Engineer: This site on a Streptomyces NUDIX domain-containing protein mixes acidic and basic patches with aromatic side chains. How does a small helical binder suit all of them at once?

The target is: MTPSSASASTSAPTPAHAPTRIRNSAKAVVLHESNVLLTRNIWNGREGHFLPGGGQEPGELLPDTVRREVREETGLTVNVGRLLWVLEAWIRDREPVTENYHRVEIVFLCTVDGSPDLVGGAQQDTGQIGLEWVPLDKAVTLETLSSRYRDNLAALTALTAPGDSSITTASYLEW

The starting minibinder, our initial baseline, is: MSEKRRDRKLAEGIIDRMLDLIEEYPKNSKIIKKQLIKFDKDVDKNVIDFEEAEKLFDKAYEKIRKGAK

Structure prediction before any mutation:
Amino acid sequence: MTPSSASASTSAPTPAHAPTRIRNSAKAVVLHESNVLLTRNIWNGREGHFLPGGGQEPGELLPDTVRREVREETGLTVNVGRLLWVLEAWIRDREPVTENYHRVEIVFLCTVDGSPDLVGGAQQDTGQIGLEWVPLDKAVTLETLSSRYRDNLAALTALTAPGDSSITTASYLEW
Amino acid sequence: MSEKRRDRKLAEGIIDRMLDLIEEYPKNSKIIKKQLIKFDKDVDKNVIDFEEAEKLFDKAYEKIRKGAK
């Protein structure tokens, strides 16, 4: 019979552990005149830089997630372009797995629709202390930006120009 | 913005730093993996203590960094 609501007892974990879901996150590489948009946060006295974006909500396609998150964090409206890379994190407690953390992060190339002026966004995330356009060639060495983002941005700068007839595919990477 | 959404954003940032540490010190990452999984479950249950999570991360980070060098 149908169990889940009736299974008030703490049953054994299901095979292949099921957190309530795999978490989808969508992020944006927003480019404007060779600058990339980064957010600045401080938590526990440590500064960090991040790509704008965040978790997918029910009822959204991933480009919708990007547009919403960028709007909320920065005030900008963006055009969501091609997929740049997918980062997947699957951290397991043991084999066979009983507990895990699983996130898929999807990163799109974006351009600004309208003014690129930063006015601070209407809804700042906790700990956010700023927004900045950072030259792409500086962002790839920015120590406060996750090494995964730096590596992917560096790979992006090595690609042929957009619109080139060369085959350009999005990268898949494990975190 | 809702309190839950803010919490999820901060939590993602903390997890990102744990993931970076796991990548940087793969041979010595067992404690961070356990912390990450525990923290994620706390986030799912909405019983998050961010200050404690950051303290635990800092302790693990220093231990791993000292042990590697």
């Amino acid at each position: 019979m149908t169990p889940s609501s009736a299974s008030a007892s703490t049953s054994a974990p299901t095979p292949a552990h099921a957190p309530t879901r795999i978490r989808n996150s969508a992020k944006a590489v927003v480019l404007h005149e060779s600058n990339v948009l980064l957010t600045r946060n401080i938590w526990n006295g440590r500064e960090g830089h991040f790509l704008p974006g965040g978790g997918q909500e029910p009822g959204e396609l991933l480009p919708d997630t990007v547009r919403r998150e960028v709007r909320e964090e920065t005030g900008l409206t963006v055009n969501v372009g091609r997929l740049l890379w997918v980062l997947e994190a699957w951290i397991r407690d043991r084999e066979p797995v009983t507990e895990n953390y699983h996130r898929v992060e999807i990163v799109f190339l974006c351009t600004v629709d309208g003014s690129p002026d930063l006015v601070g966004g209407a809804q700042q995330d906790t700990g956010q202390i700023g927004l900045e356009w950072v030259p792409l060639d500086k962002a790839v060495t920015l120590e406060t930006l996750s090494s995964r983002y730096r590596d992917n941005l560096a790979a992006l700068t090595a690609l042929t120009a957009p619109g080139d007839s060369s085959i350009t595919t999005a990268s898949y990477l494990e975190w | 913005m809702s309190e839950k959404r803010r919490d999820r954003k901060l939590a993602e940032g903390i997890i990102d730093r744990m993931l970076d540490l796991i990548e940087e010190y793969p041979k010595n990452s067992k404690i961070i993996k356990k912390q990450l999984i525990k923290f994620d479950k706390d986030v799912d249950k909405n019983v998050i203590d961010f200050e404690e999570a950051e303290k635990l991360f800092d302790k693990a980070y220093e231990k791993i960094r000292k042990g590697a060098k």

Analyst: It has to match charge and shape locally. Every structure and binding change here comes from a model's prediction of the interface, not from measurement.

Engineer: Round one is G13->K, in the binder's first helix. What happens?

Analyst: Predicted binding is improved. Glycine only grazes target F50, whereas lysine lies against N41 and F50 and forms a salt bridge with D125. Its long chain probably fills empty space while bringing a complementary charge. This becomes the baseline.

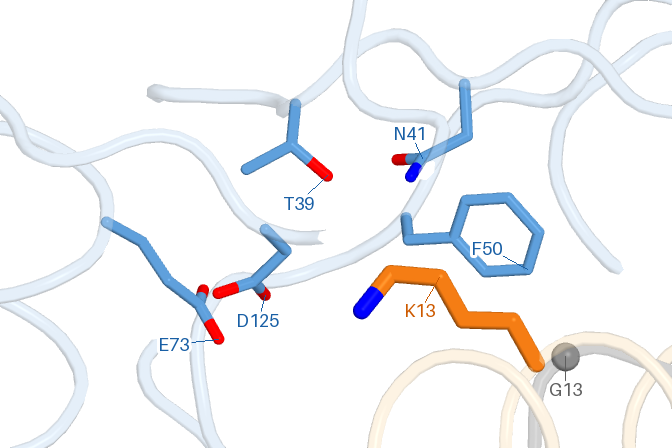
G13->K near target N41, F50 and D125, with the old side chain gray, the new one orange and target residues blue. Each close-up shows one of several predicted models, with close polar atoms joined by dashes; some don't hold up in repeat predictions, and the text doesn't count them.

Engineer: What about D40->E, in the second helix?

Analyst: That is expected to hurt, so D40 stays. Both acids pair with target R23 and touch Y101, and glutamate also presses against R23. Farther away, binder E12 trades its bonds to target S25 and R103 for contacts with G54 and G55. The extra length may nudge the binder out of position.

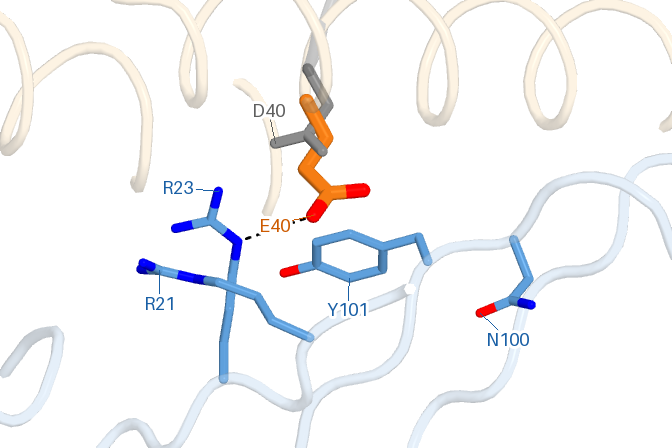
D40->E beside target R21, R23 and Y101.

Engineer: And K30->D with D58->L, in the third helix?

Analyst: Predicted binding is unchanged, and neither is kept. Position 30, in the second helix, makes no lasting target contact either way. Leucine gives up the salt bridge from D58 to target R46 and rests against N44, possibly an even trade.

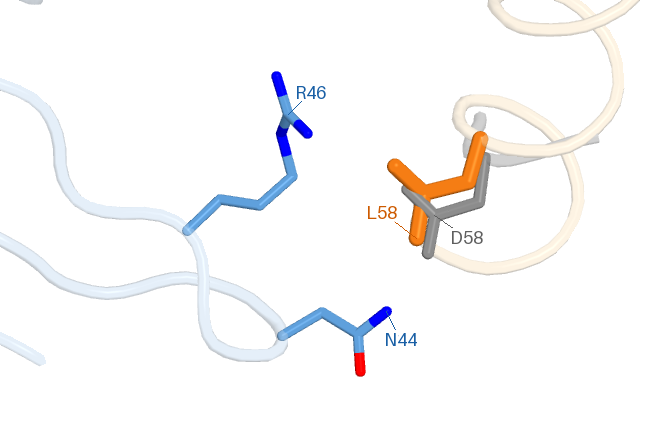
D58->L with target N44 and R46.

Engineer: What does reversing a first-helix charge with R5->E do?

Analyst: It is predicted to be neutral, so R5 remains. Salt bridges to target E57 and E72 give way to a like charge near E57. However, arginine's unfavorable neighbor, target R68, drops out of contact, and binder I22 and F57 gain packing, which may compensate.

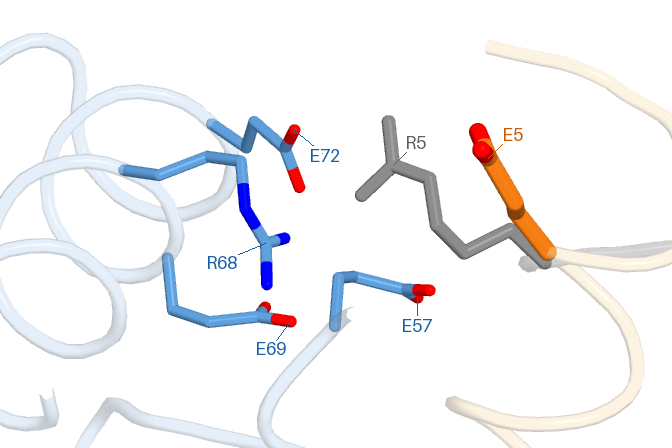
R5->E among target E57, R68, E69 and E72.

Engineer: How does L36->P fare, in the second helix?

Analyst: Predicted binding is sharply reduced, and the edit is dropped. Leucine sits against target Y101; with proline, the model finds no reliable placement for the binder. Proline cannot donate a backbone hydrogen bond, so it probably disrupts the helix as well as that packing.

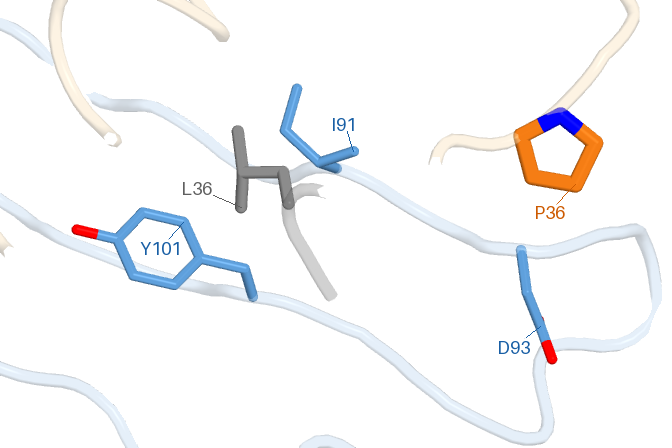
L36->P near target I91, D93 and Y101, with the variant laid onto the earlier design's pose.

Engineer: Next comes L10->Q in the first helix, together with K30->D.

Analyst: The pair leaves predicted binding about the same, and the baseline holds. Leucine only brushes target T126, while glutamine packs there and hydrogen-bonds to N41. Position 30 still has no steady partner. The new bond may merely repay the cost of taking a polar group out of water.

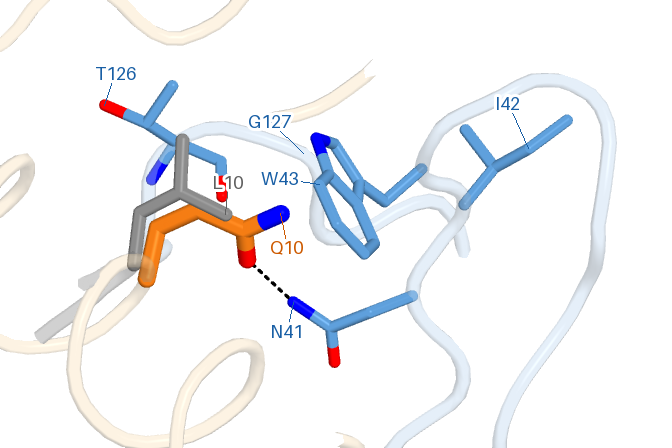
L10->Q with target N41 and T126.

Engineer: What of E12->K and L19->F, both in the first helix?

Analyst: Together they are predicted to be strongly deleterious and are discarded. E12 hydrogen-bonds to target S25 and pairs with R103; lysine loses both and scarcely reaches G54. Phenylalanine keeps leucine's contacts with target A89, I91 and W175, adding Y101 and R103. Charge reversal beside an arginine is a plausible cause, but so is crowding by the ring, and this round cannot separate them.

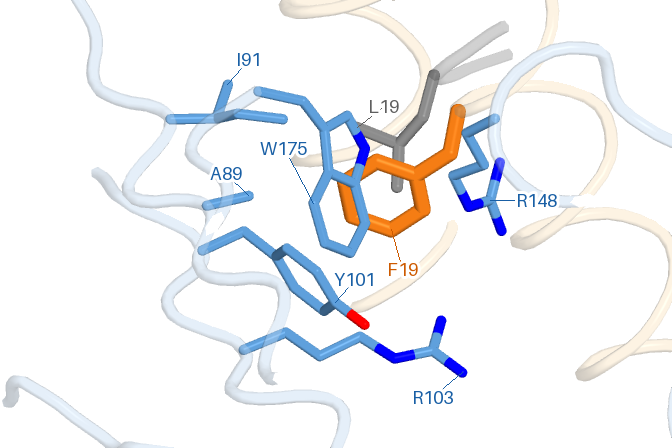
L19->F among target A89, I91, Y101, R103 and W175.

Engineer: Does Y61->K, in the third helix, matter?

Analyst: No shift in binding is predicted, and tyrosine stays. It has only glancing contact with target R46, and lysine puts a like charge nearby. This position seems peripheral enough to tolerate that.

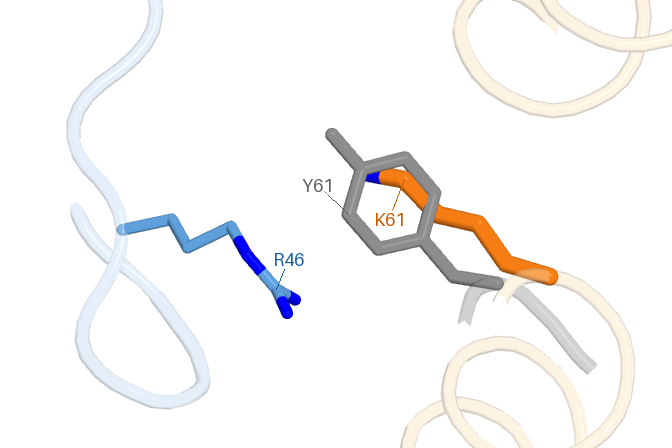
Y61->K beside target R46.

Engineer: What if D44->N removes a charge from the second helix?

Analyst: Predicted binding holds level, so the edit is not adopted. Salt bridges with target R21 and R23 are replaced by a hydrogen bond to R21. A neutral polar partner appears sufficient here.

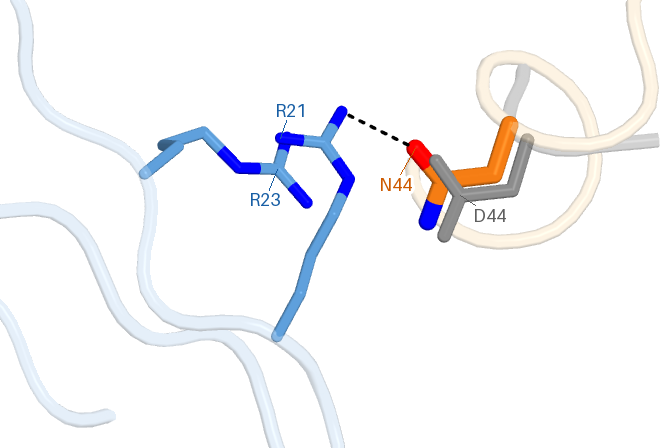
D44->N with target R21 and R23.

Engineer: Now take R17->F in the first helix with D40->S.

Analyst: This combination is expected to help, and both edits enter the baseline. Arginine packs only against target W43, but phenylalanine nestles among N41, I42, W43, R46, E47, G48 and F50. Serine gives up the salt bridge to target R23 while still touching Y101. Burying a ring in this partly aromatic pocket is an attractive explanation, though a smaller residue at 40 could also ease the fit. Neither edit appears alone, so the credit is shared.

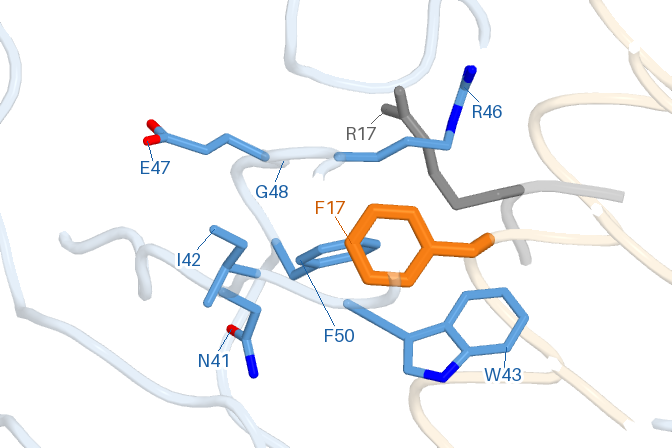
R17->F among target N41, I42, W43, R46, E47, G48 and F50.

Engineer: From that baseline, how about R5->K plus E51->D?

Analyst: Their predicted effect is neutral, and neither carries forward. Here R5 pairs with target E57, E69 and E72, while lysine keeps only E72; both lie near R68. Position 51, in the third helix, has no stable target contact as either acid. As with the earlier charge reversal, the salt bridges at position 5 look dispensable.

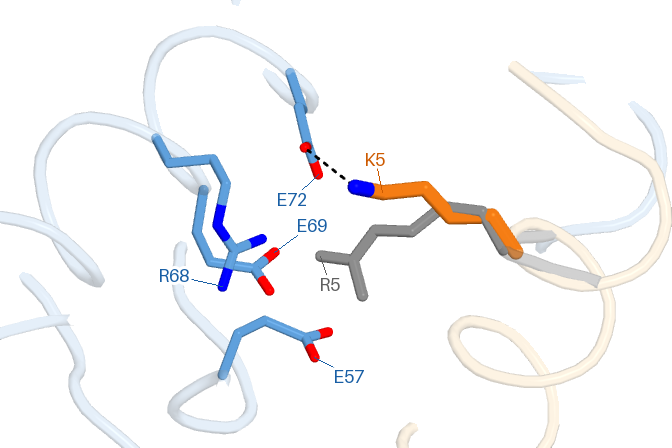
R5->K among target E57, R68, E69 and E72.

Engineer: Does R8->W, in the first helix, make a difference?

Analyst: Binding is predicted to be unchanged, so R8 stays. It pairs with target E57 in the starting design but has no steady partner in this baseline, and tryptophan finds none either. A large ring presumably needs a surface to lie against.

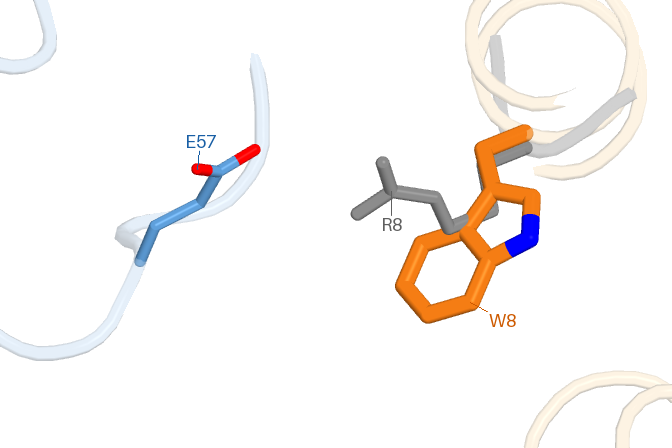
R8->W with target E57.

Engineer: And E51->D with I64->A, both in the third helix?

Analyst: These are predicted to be neutral and are left out. Neither position engages the target consistently, before or after. A backbone hydrogen bond between binder E54 and target N44 disappears without apparent cost.

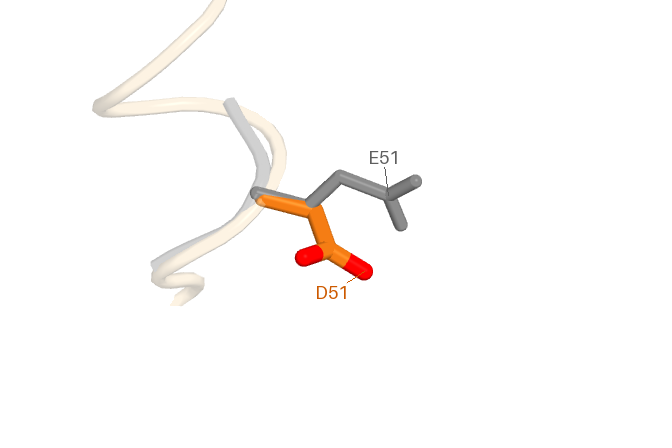
E51->D, with no target residue close enough to draw.

Engineer: What does K30->D do alone?

Analyst: Predicted binding is unchanged, as is the baseline. Neither side chain makes sustained contact with the target, which fits the neutral rounds that paired this edit with others.

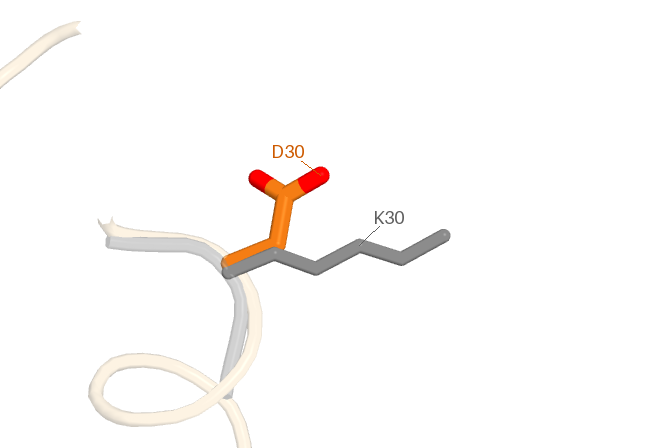
K30->D, with no target residue near enough to show.

Engineer: How do E54->M and L56->A turn out, in the third helix?

Analyst: Predicted binding is reduced, so both are rejected. E54 packs against target W43 and N44, with that backbone hydrogen bond to N44; methionine retains only W43. Position 56 has no steady target contact, but trimming leucine could loosen the binder's own fold. Either edit may be responsible, and the lost hydrogen bond alone is a weak explanation, since it vanished harmlessly before.

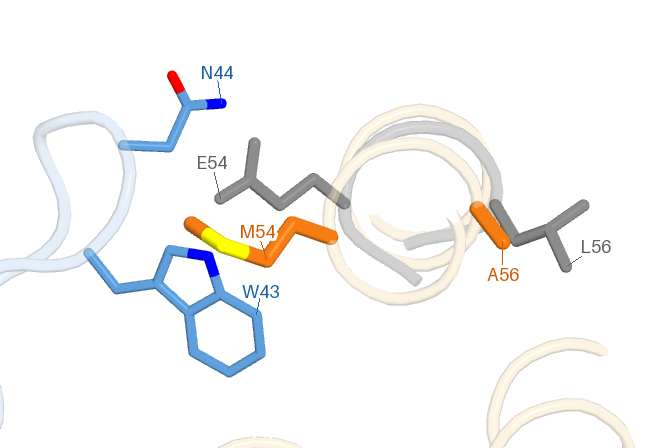
E54->M and L56->A, with target W43 and N44.

Engineer: Which design comes out best overall?

Analyst: The one carrying G13->K, R17->F and D40->S. Its predicted binding is greatly improved over the start, and its interface is modelled with confidence.

Its sequence is: MSEKRRDRKLAEKIIDFMLDLIEEYPKNSKIIKKQLIKFSKDVDKNVIDFEEAEKLFDKAYEKIRKGAK

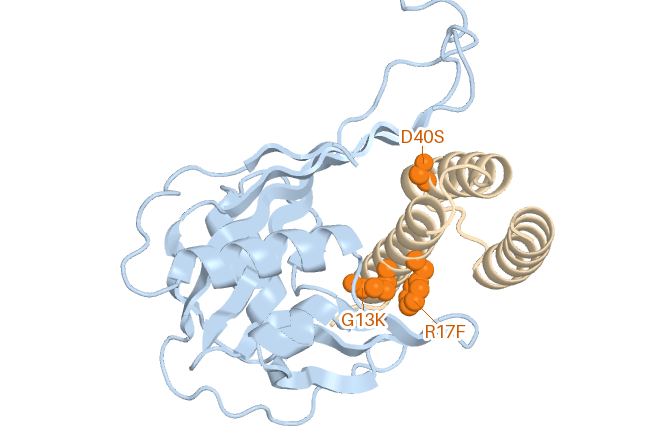
The final complex, with the target pale blue, the binder pale orange and side chains that differ from the start as orange spheres.

Engineer: So what does this target want from a binder?

Analyst: The predictions favor a first helix that fills the surface around target N41, W43 and F50. That means a long side chain such as lysine at binder position 13 and, as part of a paired change, phenylalanine at 17. K13 keeps its packing in the final model without the D125 salt bridge, so shape may matter more than charge.

In the second helix, they favor leucine at 36 and a short side chain at 40, both against target Y101. Binder I15, L19 and I37 extend the nonpolar contact across target Y101, I91 and W175. Around it, binder K9 meets target E69, E72 and E73, D16 meets K27 and R103, and D20 and E23 meet R148, although no edit tests those binder positions.

The edits to avoid are proline at 36, glutamate at 40, and the pairs E12->K with L19->F and E54->M with L56->A. The substitutions tried at binder positions 5, 8, 10, 30, 44, 51, 58, 61 and 64 make little predicted difference, even where salt bridges are lost.